# Mutating a minibinder against a nucleotide-binding protein

Target, a nucleotide-binding protein: MDRNAKLPETEEGTILFNTDPIIIKHHYEVDYLHSYAQDSPFFVGLTKGKLMGSHCTGCGRRYATPRGHCMECGEPTEWVELPGEGRVHTFTTCHFGGEAFLKETPFTLIMVEFDGVDTLFLSRLIGATPEEVKIGMPVRARFLRNCKFKPTDVYFVPM

Starting minibinder: GFDFKDGKMRMFDMTMHTPEGTYDAILVIRKDKDGNIVFEVFFIDDPSEIDMDFMEHIMYYLQYL

Predicted complex (target, then binder):
């Protein structure tokens, strides 16, 4: 896409970008699961204040999310407790919500990088304004007391 | 689970800050004609360097907010 292309205009108004969206289907999934019994070691770990990731028994690659088998070598993984502290690798600020469905806008999502972990962990950052957030910023995991057995049972705060 | 309280879609302005750069986008979450949830991302900036796995993780996570 031409980064300097002018935005096209239509009779309904100005199109803010090109007309070829990237379509992401509703059937996508990440590798960690919300089981019917909610007995996944990942979600159980959250009730105990622990982030549980996956360690490859073959090549030693570590994933910040649950995986049964290593994506690199195919060998089984074992559960491992991740560090409770990391740093912001990527962050996304969502400003314009306007709907009651998203009750906390603006809000900040982050991809957390941990020492010794080869993939990133997506979570919410609470306790920093958008102007305060920086790539590399140190952050610490926090866990809800009243767990819902959802990925939102963990969030991060600045250190 | 998305709740479309007043109709068929939700829209968000997102600013994504990555080590490779900053990318502005509009996210539209809507139902198609069969009732399936569809995510449409309209980038204002060239997204060629953005990790699309990151976008998929955001879409997954938003279901829990």
């Amino acid at each position: 896409m031409d980064r300097n292309a002018k935005l096209p205009e239509t009779e309904e108004g100005t199109i803010l970008f090109n007309t070829d969206p990237i379509i992401i289907k509703h059937h996508y999934e990440v590798d960690y699961l919300h089981s019917y019994a909610q007995d996944s070691p990942f979600f159980v770990g959250l009730t105990k204040g622990k982030l549980m990731g996956s360690h490859c028994t073959g090549c030693g690659r570590r994933y910040a999310t649950p995986r049964g088998h290593c994506m690199e070598c195919g060998e089984p993984t074992e559960w491992v407790e991740l560090p409770g502290e990391g740093r912001v690798h990527t962050f996304t600020t969502c400003h314009f919500g306007g709907e009651a469905f998203l009750k906390e806008t603006p809000f900040t999502l982050i991809m957390v990088e941990f020492d010794g972990v080869d993939t990133l962990f997506l979570s919410r950052l609470i306790g920093a304004t958008p102007e305060e957030v920086k790539i590399g910023m140190p952050v610490r995991a926090r866990f809800l007391r009243n767990c819902k057995f959802k990925p939102t049972d963990v969030y991060f705060v600045p250190m | 689970g998305f709740d479309f309280k007043d109709g068929k879609m939700r829209m968000f302005d997102m600013t994504m800050h990555t080590p490779e750069g900053t990318y502005d986008a509009i996210l539209v979450i809507r139902k198609d004609k069969d009732g399936n949830i569809v995510f449409e991302v309209f980038f204002i900036d060239d997204p060629s360097e953005i990790d699309m796995d990151f976008m998929e993780h955001i879409m997954y996570y938003l279901q829990y907010l």

All structures and binding outcomes here were predicted by computation, and none was measured experimentally.

## 1. F2L/F43Y/E49D/M59Q

The variant F2L/F43Y/E49D/M59Q ranked worse than the starting design, which remained the current lead. Binder positions 2 and 49 had no stable contact before or after, while Y43 and Q59 only grazed the target. The binder shifted, and its T15 traded backbone pairing with target T93 for a hydrogen bond to target T92, possibly a poorer strand alignment.

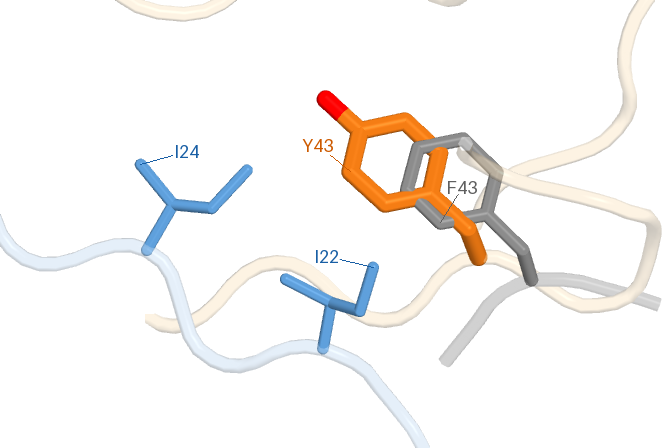
F43Y beside target I22 and I24, with the old side chain gray, the new one orange and target residues blue. Here and below, any dashes link polar atoms that lie close in one sampled model; the discussion ignores those that don't recur across predictions.

## 2. M52T

M52T was computed to be unfavorable. This helix position went from brushing target I24 to brushing target Y28. In the shifted pose, salt bridges formed elsewhere, but binder Y60 lost its packing against target Y28. Threonine, shorter and beta-branched, may have supported the helix less well.

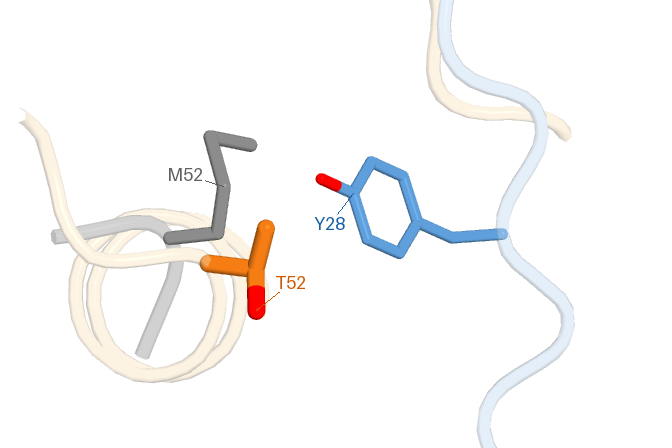
M52T near target Y28, with the old binder laid onto the new pose.

## 3. N36M/Y61F/Y64L

N36M/Y61F/Y64L ranked worse, and the binder could not be placed reliably. Binder N36 had made no lasting contact, but helix residue Y61 had nestled among target L109, L122, S123, R124, P151 and T152, with Y64 against target K150 and P151. The tyrosine mutations were therefore the likelier causes.

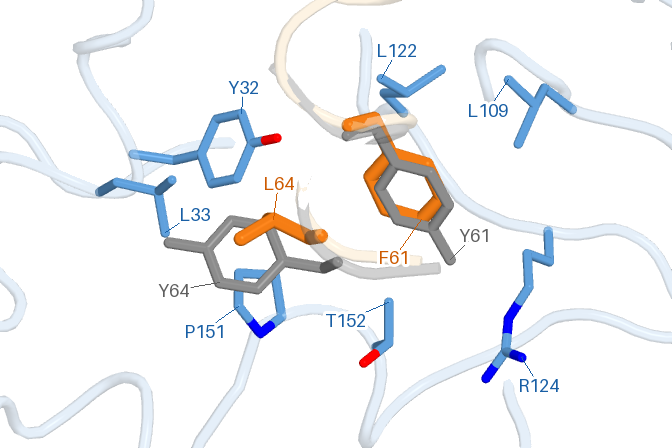
Y61F/Y64L among target residues including L109, L122 and P151.

## 4. L65R

L65R was predicted to be damaging and left the binding position uncertain. The binder's terminal leucine had rested against target F107, a ring that probably suited a compact hydrophobic partner better than a long, charged one.

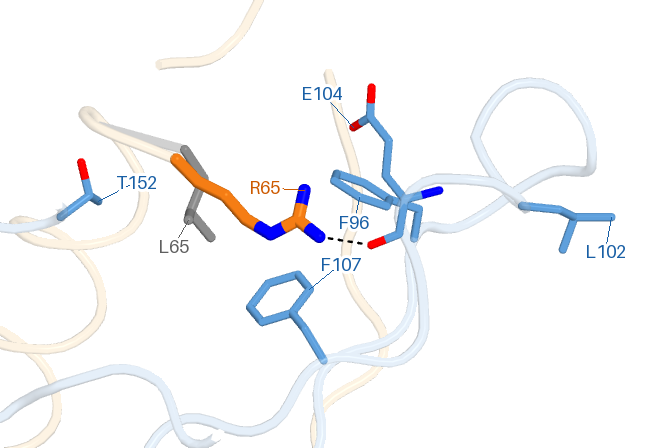
L65R with target F96, L102, E104, F107 and T152.

## 5. I44T/I58F/Y61E

I44T/I58F/Y61E ranked below the current lead, with no dependable pose. Binder loop residue I44 had lacked a regular partner, whereas I58 and Y61 had both met target L109. Phenylalanine may have crowded this largely nonpolar patch, or glutamate may have brought a charge that was costly to bury.

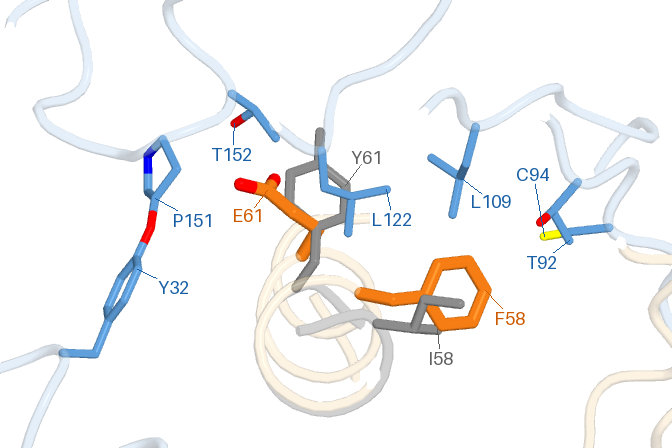
I58F/Y61E with target residues including T92, L109, L122 and P151.

## 6. M11H/L62W/Y64V

M11H/L62W/Y64V was computed to be unfavorable, and no convincing complex emerged. Binder M11 had only skimmed target F96 and G97, while L62 had packed against target F107, and Y64 against target K150 and P151. Resizing those helix side chains could have spoiled the fit, though no mutation was isolated.

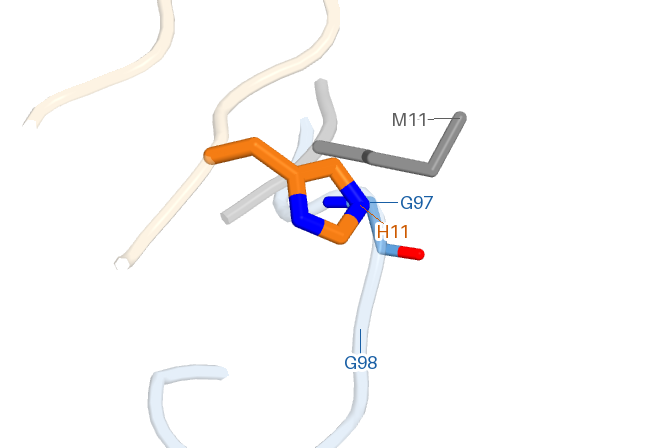
M11H beside target G97 and G98.

## 7. M11P

M11P ranked better and became the current lead. Where methionine in the binder's first strand had made only glancing contact, proline packed against target P8 and formed a backbone hydrogen bond with target G97. Binder M9 and I26 also gained packing against target F101 and T10, respectively. Proline's ring may have held the backbone in a shape suited to these target loops.

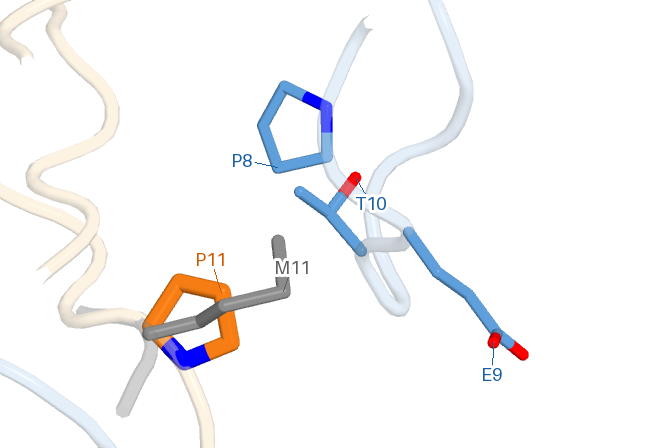
M11P beside target P8, E9 and T10.

## 8. D13P/I44L/F54E

D13P/I44L/F54E was predicted to be advantageous, and all three mutations were carried forward. Binder P13 kept the backbone hydrogen bond to target H95, which proline can accept through its carbonyl, and packed against that residue instead of target F96. Binder L44 stayed peripheral. On the helix, E54 retained phenylalanine's packing against target T90 and M111 and added a hydrogen bond to that threonine, whose hydroxyl is a natural partner for a carboxylate. The credit could not be divided.

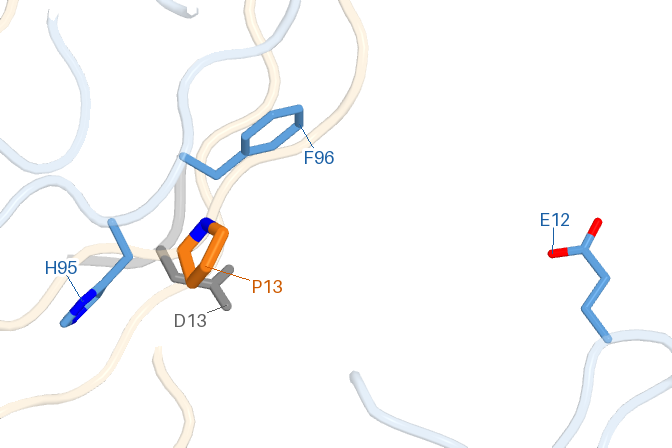
D13P with target E12, H95 and F96.

## 9. P13V/M14S/I29V/Y60I

P13V/M14S/I29V/Y60I ranked far worse and gave no trustworthy pose. Binder P13 had paired with target H95, M14 had covered target T92 and C94, and Y60 had lain against target H26, Y28 and Y32. Binder I29 had scarcely reached target F101. The smaller side chains at 14 and 60 plausibly removed packing from both strand and helix.

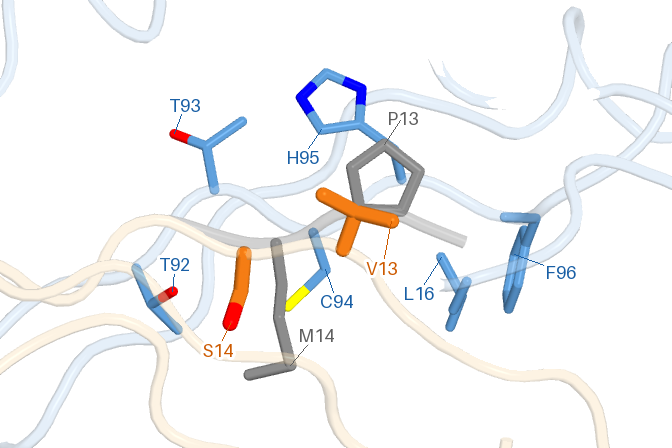
P13V/M14S with target residues including T92, C94 and H95.

## 10. Y61N

Y61N was computed to be strongly unfavorable, and this mutation alone left the binder without a credible placement. Tyrosine had packed against target L109, L122, S123, P151 and T152. Asparagine was probably too small and polar to fill that space.

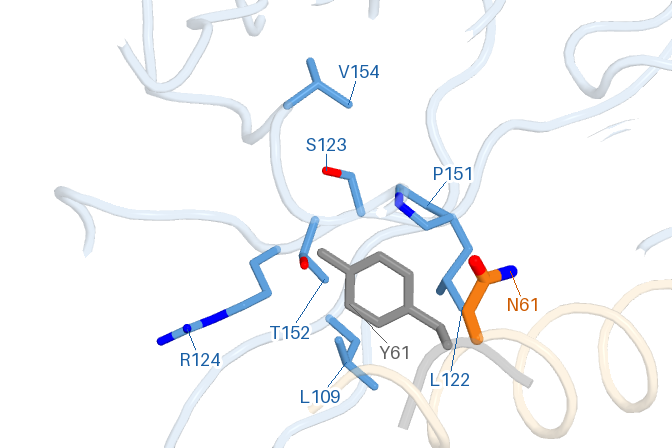
Y61N among target residues including L109, L122, P151 and T152.

## 11. M14S/M16T/V41A

M14S/M16T/V41A was predicted to be severely damaging, with the complex unresolved. Both binder methionines had packed against target T92, and M14 also against target C94, while binder V41 had paired with the backbone of target I22. All three replacements could still form backbone hydrogen bonds, suggesting that side-chain bulk or strand stability mattered too.

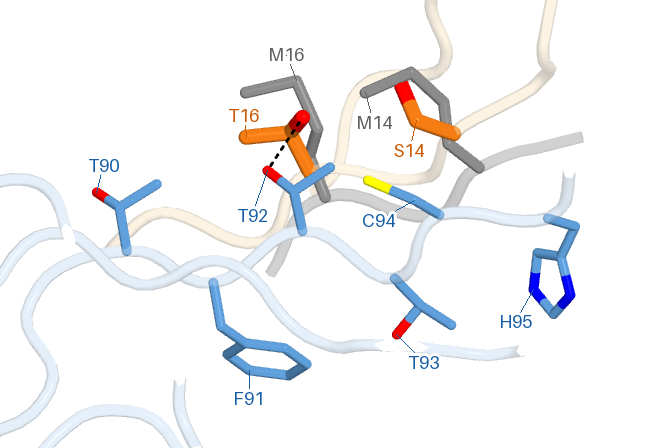
M14S/M16T along target residues T90 to H95.

## 12. P19R/D24R/N36K/F43Y

P19R/D24R/N36K/F43Y ranked better and took over as the current lead. In a shifted pose, binder loop residue R19 kept the packing against target I135 and added hydrogen bonding to target H89. Previously unengaged strand positions joined in: binder R24 lay against target F17, and K36 formed a salt bridge with target E29. Long, basic side chains may have reached partners that shorter ones could not.

Binder position 43 left target I22 to pair with the backbone of target I24, pack against target H26 and hydrogen-bond to target Y28. F43Y had also appeared in the unfavorable first variant, so any benefit from it probably depended on context.

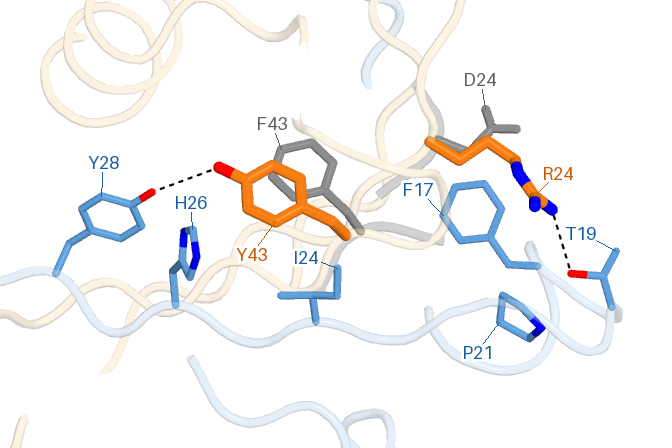
D24R/F43Y near target F17, I24, H26 and Y28, with the old binder laid onto the new pose.

## 13. H17Y/L62P/Q63E

H17Y/L62P/Q63E ranked far worse, and no reliable arrangement was found. Binder H17 had paired with and packed against target F91, L62 had touched target F107, and Q63 had no persistent partner. Proline was a natural suspect, since it lacks the backbone hydrogen that a helix uses for bonding.

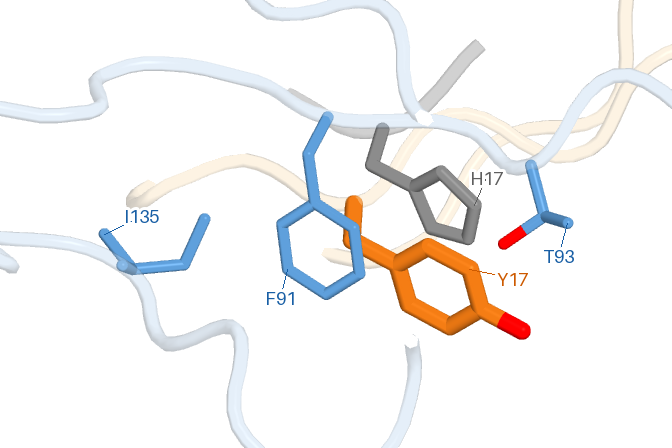
H17Y with target F91, T93 and I135.

## 14. T18S/E40D/Y61M

T18S/E40D/Y61M was computed to be highly unfavorable, and the binder moved. Its S18 gained a hydrogen bond to target T90, but the shorter D40 lost the salt bridge to target K25, hydrogen-bonding to target H27 instead. Binder M61 kept only target P151, giving up target L109, L122 and T152. These losses likely outweighed the gains.

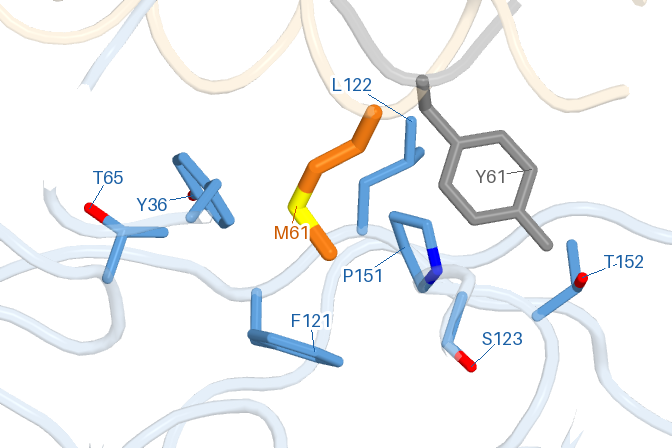
Y61M with target residues including L122, P151 and T152.

## 15. H17Y

H17Y alone was predicted to be tolerated, ranking about level with the current lead, and was not kept. Tyrosine preserved both backbone pairing and packing with target F91, although binder R10 lost its hydrogen bond to target G97. Either ring seemed to serve, pointing to L62P, Q63E or both as the trouble in variant 13.

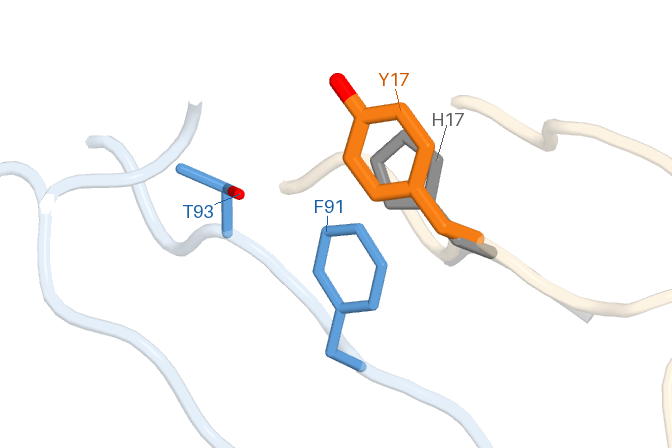
H17Y beside target F91 and T93.

## 16. I58M/Y61P/Y64R/L65F

I58M/Y61P/Y64R/L65F ranked far worse, with no clear binding position. Binder I58 and Y61 had shared target L109 and L122, Y64 had hydrogen-bonded to target H34 and packed against target K150 and P151, and L65 had met target F107. Altering this whole face while putting proline into the helix probably disrupted both packing and shape.

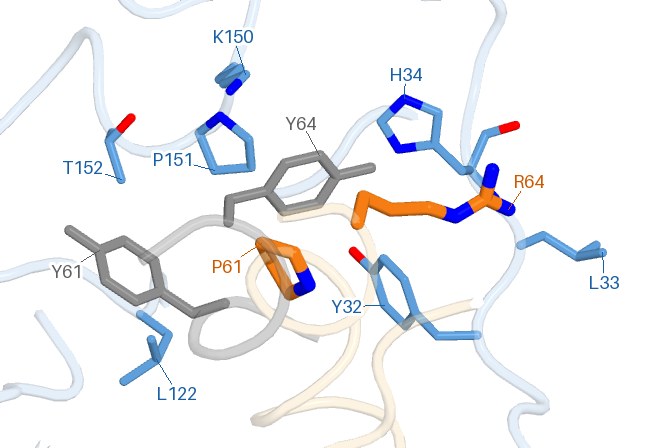
Y61P/Y64R near target H34, L122, K150 and P151, with the variant laid onto the earlier design's pose.

## 17. M59P

M59P was predicted to be very damaging. Methionine had packed against target Y28, which proline hardly reached. Distant binder residues R10 and R19 also lost hydrogen bonds to the target backbone, suggesting that a distorted helix unsettled the wider interface.

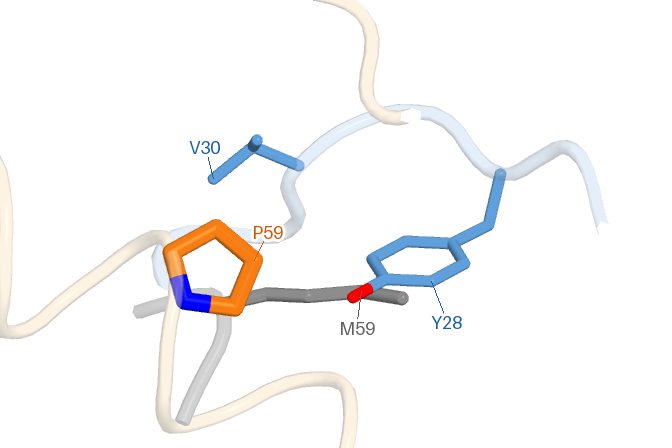
M59P with target Y28 and V30.

## The best design and what the predictions favor

Variant 12 was the overall best and ranked far better than the start, carrying M11P/D13P/P19R/D24R/N36K/F43Y/I44L/F54E.

Its sequence: GFDFKDGKMRPFPMTMHTREGTYRAILVIRKDKDGKIVFEVFYLDDPSEIDMDEMEHIMYYLQYL

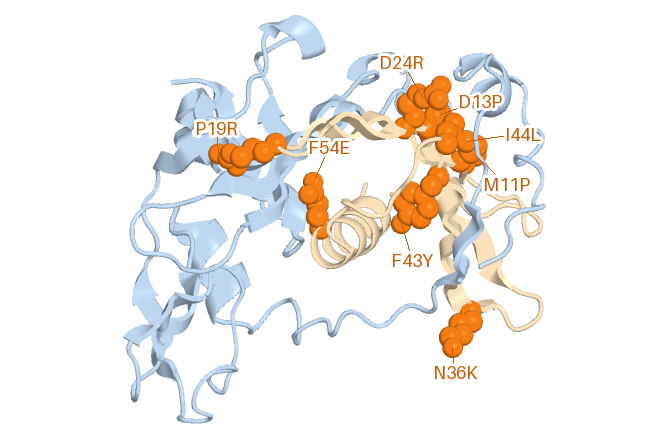
The final complex, with the target pale blue, the binder pale orange and side chains that differ from the start as orange spheres.

The predictions favored backbone pairing along two target segments. Binder P13, T15 and H17 paired with target H95, T93 and F91, supported by proline at binder position 11 and methionines at 14 and 16. Position 17 accepted histidine or tyrosine. Binder F39, V41 and Y43 paired with target Y28, H26 and I24.

Along the helix and its tail, they favored aliphatic side chains at 58, 62 and 65 against target L109 and F107, methionines at 52 and 59 against target Y28, and tyrosines at 60, 61 and 64 around target P151. Every variant replacing Y61 ranked worse. Binder R19, K36, E40 and E54 supplied polar partners for target H89, E29, K25 and T90, respectively, though none was tested alone.

The predictions argued against shrinking the large packing residues, putting charge at binder positions 61 or 65, and placing proline within the helix.